The target was a helix-turn-helix domain protein from an unclassified Pelotomaculum.

Target sequence: MPERAILKKHREKLGLTQQQVADIASINIRQYQRFESGERRISGTSFRIGAAIADILELDVHELVYNHTVEAYLKEKKEMERLKNQSEEE

Starting nanobody, numbered sequentially along the chain: QVQLVESGGGLVRPGGSLRLSCAASGSLSNTLLMGWYRQAPGKQRELVARIFYNDIINYADSVKGRFTISRDNAKNAVYLQMNSLKPEDTAVYYCNALYYEDGVAKYWGQGTQVTVSS

A model of the two together, with the target as the first chain:
């Protein structure tokens, strides 16, 4: 699923308008619409704006940026957490 | 460092009401959002309600018309009024807050149990 479709799907599921997302993220609605049209990628904007949009739409930034399946990302996240716990000194 | 403390959970019969409170140790004027999530056994954590800094409110479809989120900035608190409770509302309810201050800081409370017993 392309990023633009993921953004739209999540926004509509949450019952938010494009204007509401833009207002919360403190960007112009035309700037937001470029993400949902595919003219701009989240990875091509400032990290602050990208992280805000991801949080508003309840998306994980890693899932959004890498354009991977949810399963692939969750598997890698779980592995990273497992390795972090193993590296803890006692 | 911000701490969030939930209160007001408990056992209630179907059709009953509960009011959850979330007290923040820091000012709410610096938040992007505050909200309530819930997690039932064997399920993923899900959004219940969120209130943004500009008073936009976002509810899960399953709670619209039954739950009301509100904020009191003077008390640094967010509330969730839960009416017409159903057994499927049984879950641990978590408060969260996102702060924008030299980056993004996300905080979670420890949760409060809500049990709706049929």

All structures and binding effects described here were predicted by computation, and none was measured.

Step 1 made Asn54Asp and Ile56Leu in CDR2, and the predicted effect was strongly negative. The binder's Ile56 had packed against target Gln20 and Ile24, while Asn54 grazed target Asp23 and Ile24. The variant could not be placed reliably. Charge repulsion from Asp23 or a poorer leucine fit may have been responsible.

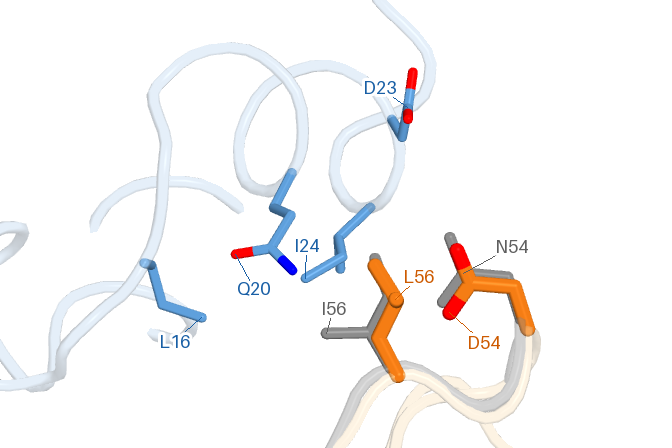
Ile56Leu and Asn54Asp laid onto the earlier pose near target Gln20, Asp23 and Ile24, with old side chains gray, new ones orange and target residues blue. These views use one predicted model apiece and draw its polar contacts as dashes; some don't hold up in repeat predictions, and the text doesn't count them.

Step 2, Leu33Tyr in CDR1, was predicted to strengthen binding and became the running best. Leucine had made no steady contact, whereas the longer tyrosine just reached target Asp55. The binder's Lys106 lost its salt bridge to that aspartate, so the contacts did not readily explain the gain.

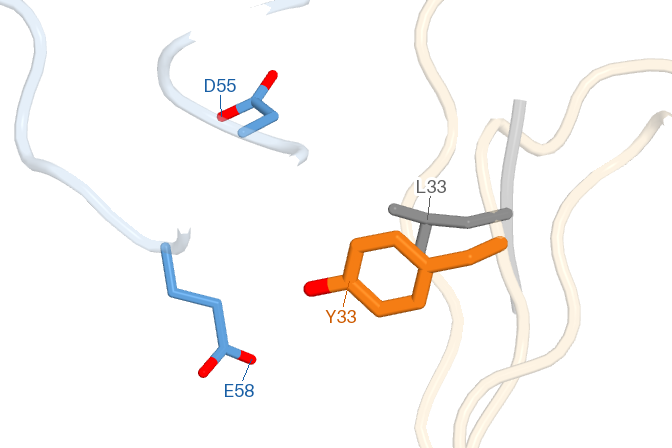
Leu33Tyr with target Asp55 and Glu58.

Step 3 paired Arg50Lys in CDR2 with Tyr100Phe in CDR3 and was expected to hurt badly. Arg50 had formed a salt bridge with target Glu58 and a hydrogen bond to the backbone of target Ile56; Tyr100 had no steady contact in that model. No dependable pose emerged. Lysine keeps the charge but may not bond to both sites as arginine's broad guanidinium group can.

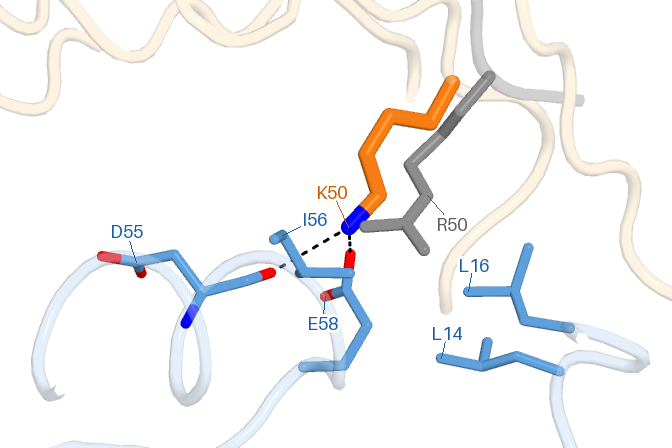
Arg50Lys with target Asp55, Ile56 and Glu58.

In step 4, Tyr33His and Tyr100Glu were predicted to weaken binding greatly. His33 gained a hydrogen bond to target Asp55, but the binder's Leu98 stopped packing against that residue, and position 100 still had no steady partner. A glutamate near this acidic patch may have cost more than the new bond returned.

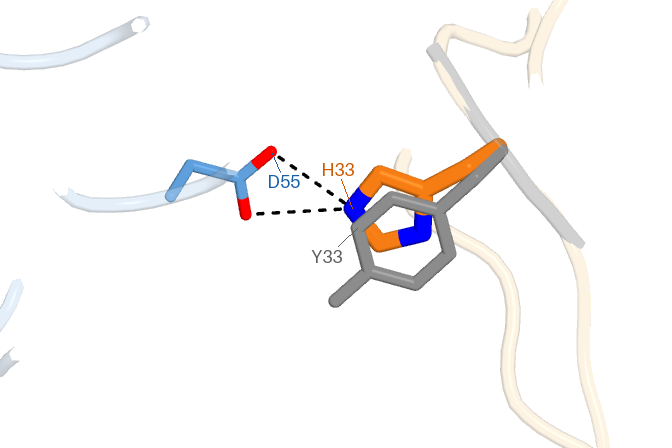
Tyr33His beside target Asp55, with the old binder laid onto the new pose.

Step 5 changed the binder with Asp55Gly in CDR2 and Lys106Arg in CDR3. The predicted effect was positive, and both entered the running best. Binder position 55 had no steady contact before or after, while Arg106 newly brushed target Asp55. Removing a negative charge or extending a positive side chain could each suit an acidic surface.

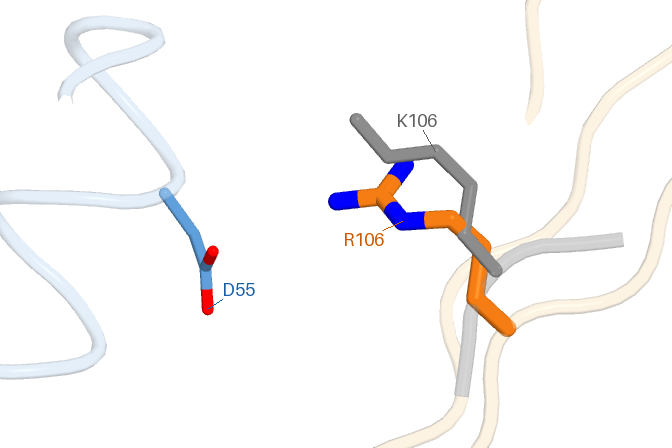
Lys106Arg with target Asp55.

For step 6, Phe52Leu in CDR2 and Leu98His in CDR3, the predicted effect was sharply negative. Phe52 had covered target Ile24 and Ile56, and Leu98 had rested against target Asp55. The variant's position was uncertain, perhaps because leucine could not span both isoleucines, though His98 may also have contributed.

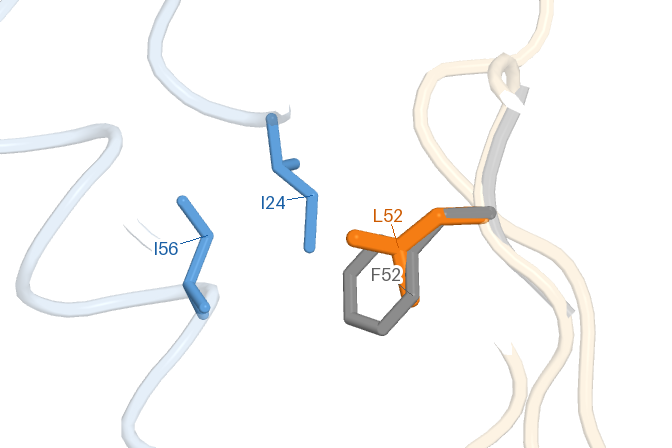
Phe52Leu laid onto the earlier pose, with target Ile24 and Ile56.

Step 7 combined Tyr53Asn in CDR2 with Leu98Lys and was expected to hurt considerably. Tyr53 had packed on target Ile24 and hydrogen-bonded to Ser26 and the backbone of Asp23 and Ile24. The shorter asparagine kept none of this. Lys98 retained the packing on target Asp55 and added a salt bridge, apparently too little to compensate.

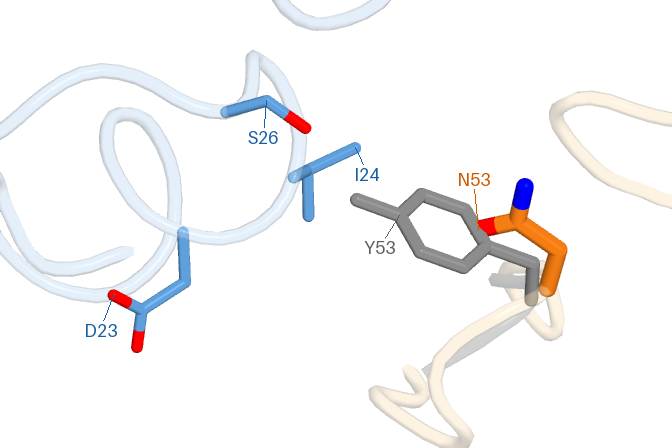
Tyr53Asn with target Asp23, Ile24 and Ser26.

Leu32Thr in CDR1 and Arg50Tyr, in step 8, were predicted to weaken binding severely. Leu32 had lightly touched target Ile24, Asp55 and Ile56. Arg50 had bonded to the backbone of the latter two and paired with Glu58, a salt bridge that neutral tyrosine cannot make. The model found no convincing placement.

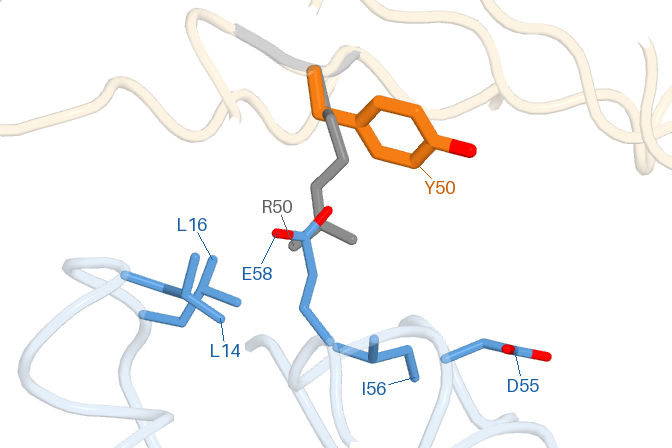
Arg50Tyr laid onto the earlier pose, with target Asp55, Ile56 and Glu58.

Step 9, Asn30Ser in CDR1, had an essentially neutral predicted effect and was not kept. Neither small polar residue made steady contact with the target.

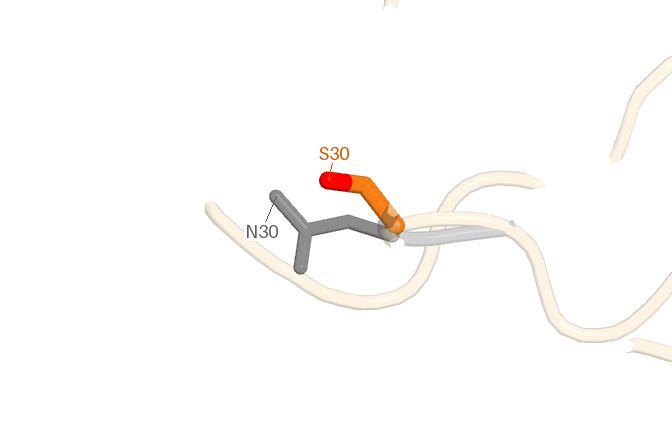
Asn30Ser, with no target residue close enough to draw.

Step 10 made Phe52Trp alone, and the predicted effect was strongly negative. Phenylalanine's packing on target Ile24 and Ile56 gave way to an unresolved pose. Tryptophan is also aromatic and largely hydrophobic, so this suggested a site with strict demands on size and shape.

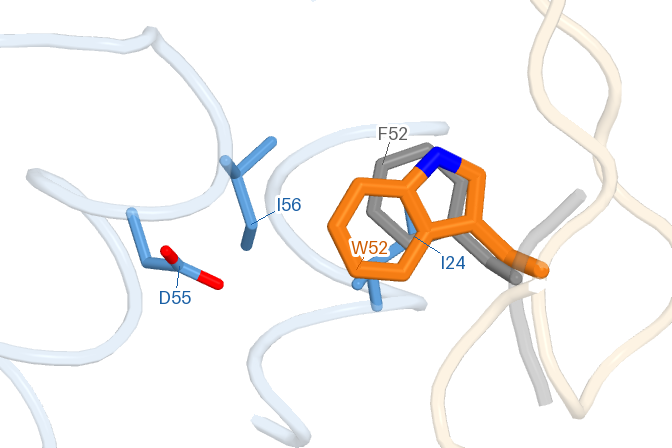
Phe52Trp with target Ile24, Asp55 and Ile56.

Step 11 introduced Arg50Trp, Phe52Ile, Ile56Lys and Asn58Val across CDR2, which together were expected to hurt greatly. The original residues had supplied the Glu58 salt bridge and much of the packing on target Ile24. Asn58 had also bonded to the backbone of target Leu14 and packed on Leu16. With no reliable pose, the loss could not be assigned to one mutation.

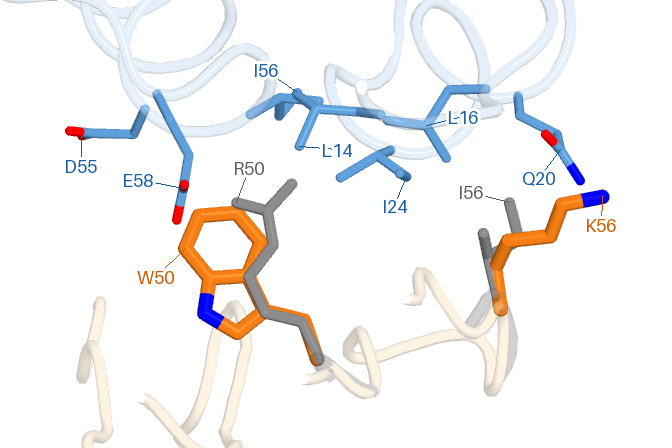
Arg50Trp and Ile56Lys laid onto the earlier pose, with target Gln20, Ile24, Ile56 and Glu58.

In step 12, Tyr33Met and Tyr100Met were predicted to weaken binding. In the running best, Tyr100 now packed on target Ala52 and hydrogen-bonded to Asp55 and the Ala51 backbone. Met100 kept the packing but exchanged those bonds for one from its backbone to target Arg48. Met33 lost tyrosine's faint contacts with target Asp55 and Glu58, and the binder's Asn58 no longer packed on Leu16. Losing the polar ring groups plausibly mattered.

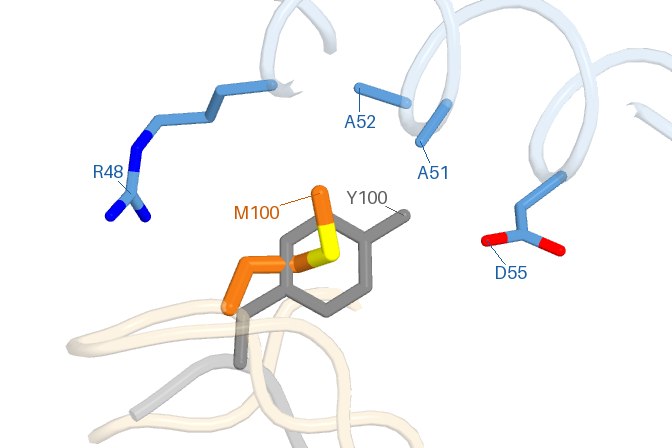
Tyr100Met with target Arg48, Ala51, Ala52 and Asp55.

Step 13 brought together Leu32Tyr, Arg50Ile, Phe52Arg and Ile56Val, with a large negative predicted effect. No trustworthy pose remained. The mutations removed the charge facing target Glu58, put a charge where Phe52 had covered two isoleucines, and shortened the side chain against target Gln20 and Ile24. Any of these could have been costly.

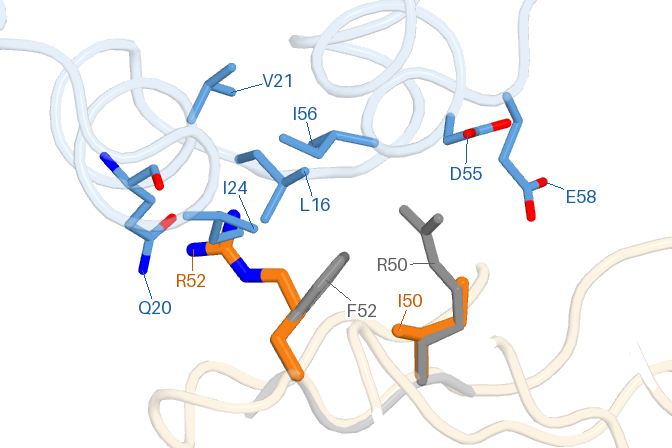
Phe52Arg and Arg50Ile laid onto the earlier pose, with target Ile24, Asp55, Ile56 and Glu58.

Step 14, Leu28Ile in CDR1 with Tyr53Arg, was expected to hurt substantially. Position 28 stayed out of contact. Arg53 kept hydrogen bonds to target Ser26 and the Ile24 backbone but lost the packing on Ile24 and the bond to the Asp23 backbone. Although Tyr100 gained contacts with target Ala51 and Ala52, the ring at position 53 appeared hard to replace.

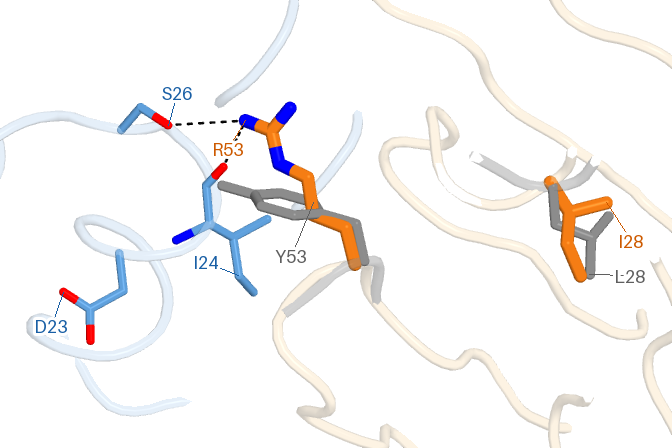
Tyr53Arg and Leu28Ile with target Asp23, Ile24 and Ser26.

Step 15 made Leu32Phe and, in CDR3, Val104Tyr. These were predicted to strengthen binding and joined the running best. Phe32 packed against target Ile24 and Ile56, which leucine had only skimmed. Tyr104 hydrogen-bonded to target Asp55, where valine had made no steady contact. Both larger side chains seemed to close gaps, though their contributions were not separated.

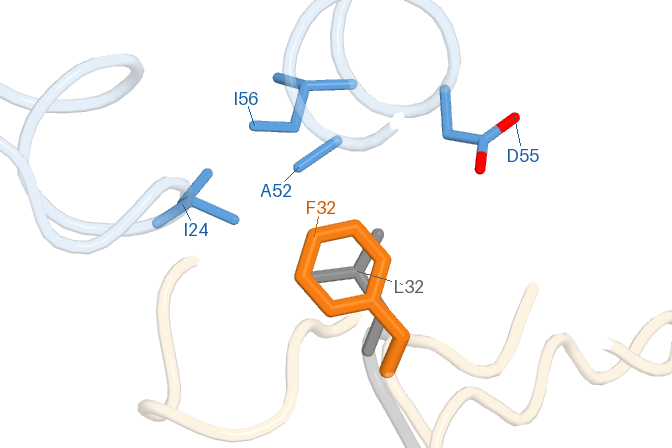
Leu32Phe with target Ile24, Ala52, Asp55 and Ile56.

Step 16 paired Asn54Arg with Ile56Leu, and the predicted effect was heavily negative. Asn54 had lain at the edge of target Asp23 and Ile24, with the binder's Ile56 against Gln20 and Ile24. As in step 1, the pose became uncertain. Opposite charges at position 54 had fared alike, casting suspicion on the shared leucine, although Asn54 itself might have been needed.

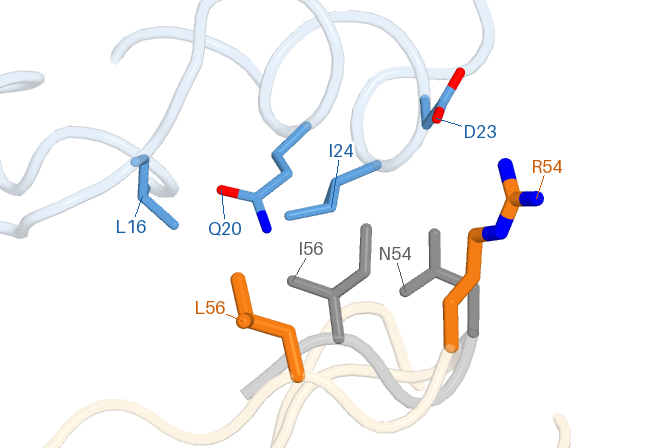
Ile56Leu and Asn54Arg with target Leu16, Gln20, Asp23 and Ile24.

In step 17, Leu28Ile, Ser29Ala, Tyr100His and Asp102Glu were expected to help, and all were carried forward. His100, another polar ring, preserved tyrosine's packing on target Ala52 and Asp55 and its hydrogen bond to Asp55. Positions 28 and 29 in CDR1 and 102 in CDR3 had no steady contacts either way, leaving the gain unexplained.

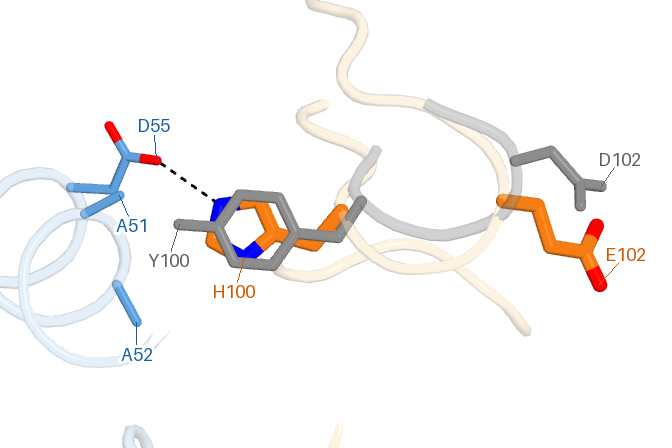
Tyr100His and Asp102Glu with target Ala51, Ala52 and Asp55.

The step 17 design was the overall best, with a confidently modelled interface and much better predicted binding than the start. It carried Leu28Ile, Ser29Ala, Leu32Phe, Leu33Tyr, Asp55Gly, Tyr100His, Asp102Glu, Val104Tyr and Lys106Arg.

Final sequence: QVQLVESGGGLVRPGGSLRLSCAASGSIANTFYMGWYRQAPGKQRELVARIFYNGIINYADSVKGRFTISRDNAKNAVYLQMNSLKPEDTAVYYCNALYHEEGYARYWGQGTQVTVSS

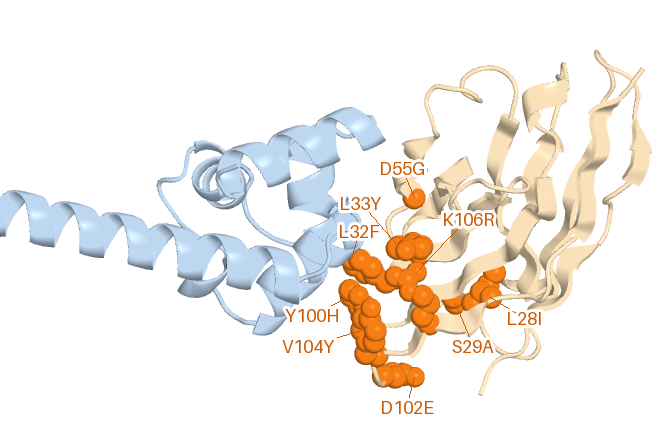
The whole final complex, with the target pale blue, the binder pale orange and side chains that differ from the start as orange spheres.

The predictions favored close hydrophobic cover of target Ile24 and Ile56, with polar partners for target Asp55 and Glu58. On the binder, that meant phenylalanines at 32 and 52 over the isoleucines, Ile56 against target Gln20 and Ile24, and Tyr53 for both packing and hydrogen bonding around target Asp23 to Ser26. Arg50 joined the target backbone to Glu58, which framework Tyr37 and Leu47 also contacted, while Asn58 met target Leu14 and Leu16. Around target Asp55, the favored arrangement was Leu98 with hydrogen-bonding rings at 100 and 104.

The predictions argued against enlarging Phe52 and, less directly, against other replacements at binder positions 50, 52, 53 and 56 or an acid at 100, all tested only in combinations. Even conservative CDR2 swaps accompanied large predicted losses, and a new hydrogen bond or salt bridge did not ensure a gain. The favored designs left the CDR2 contact residues intact and added to them from CDR1 and CDR3.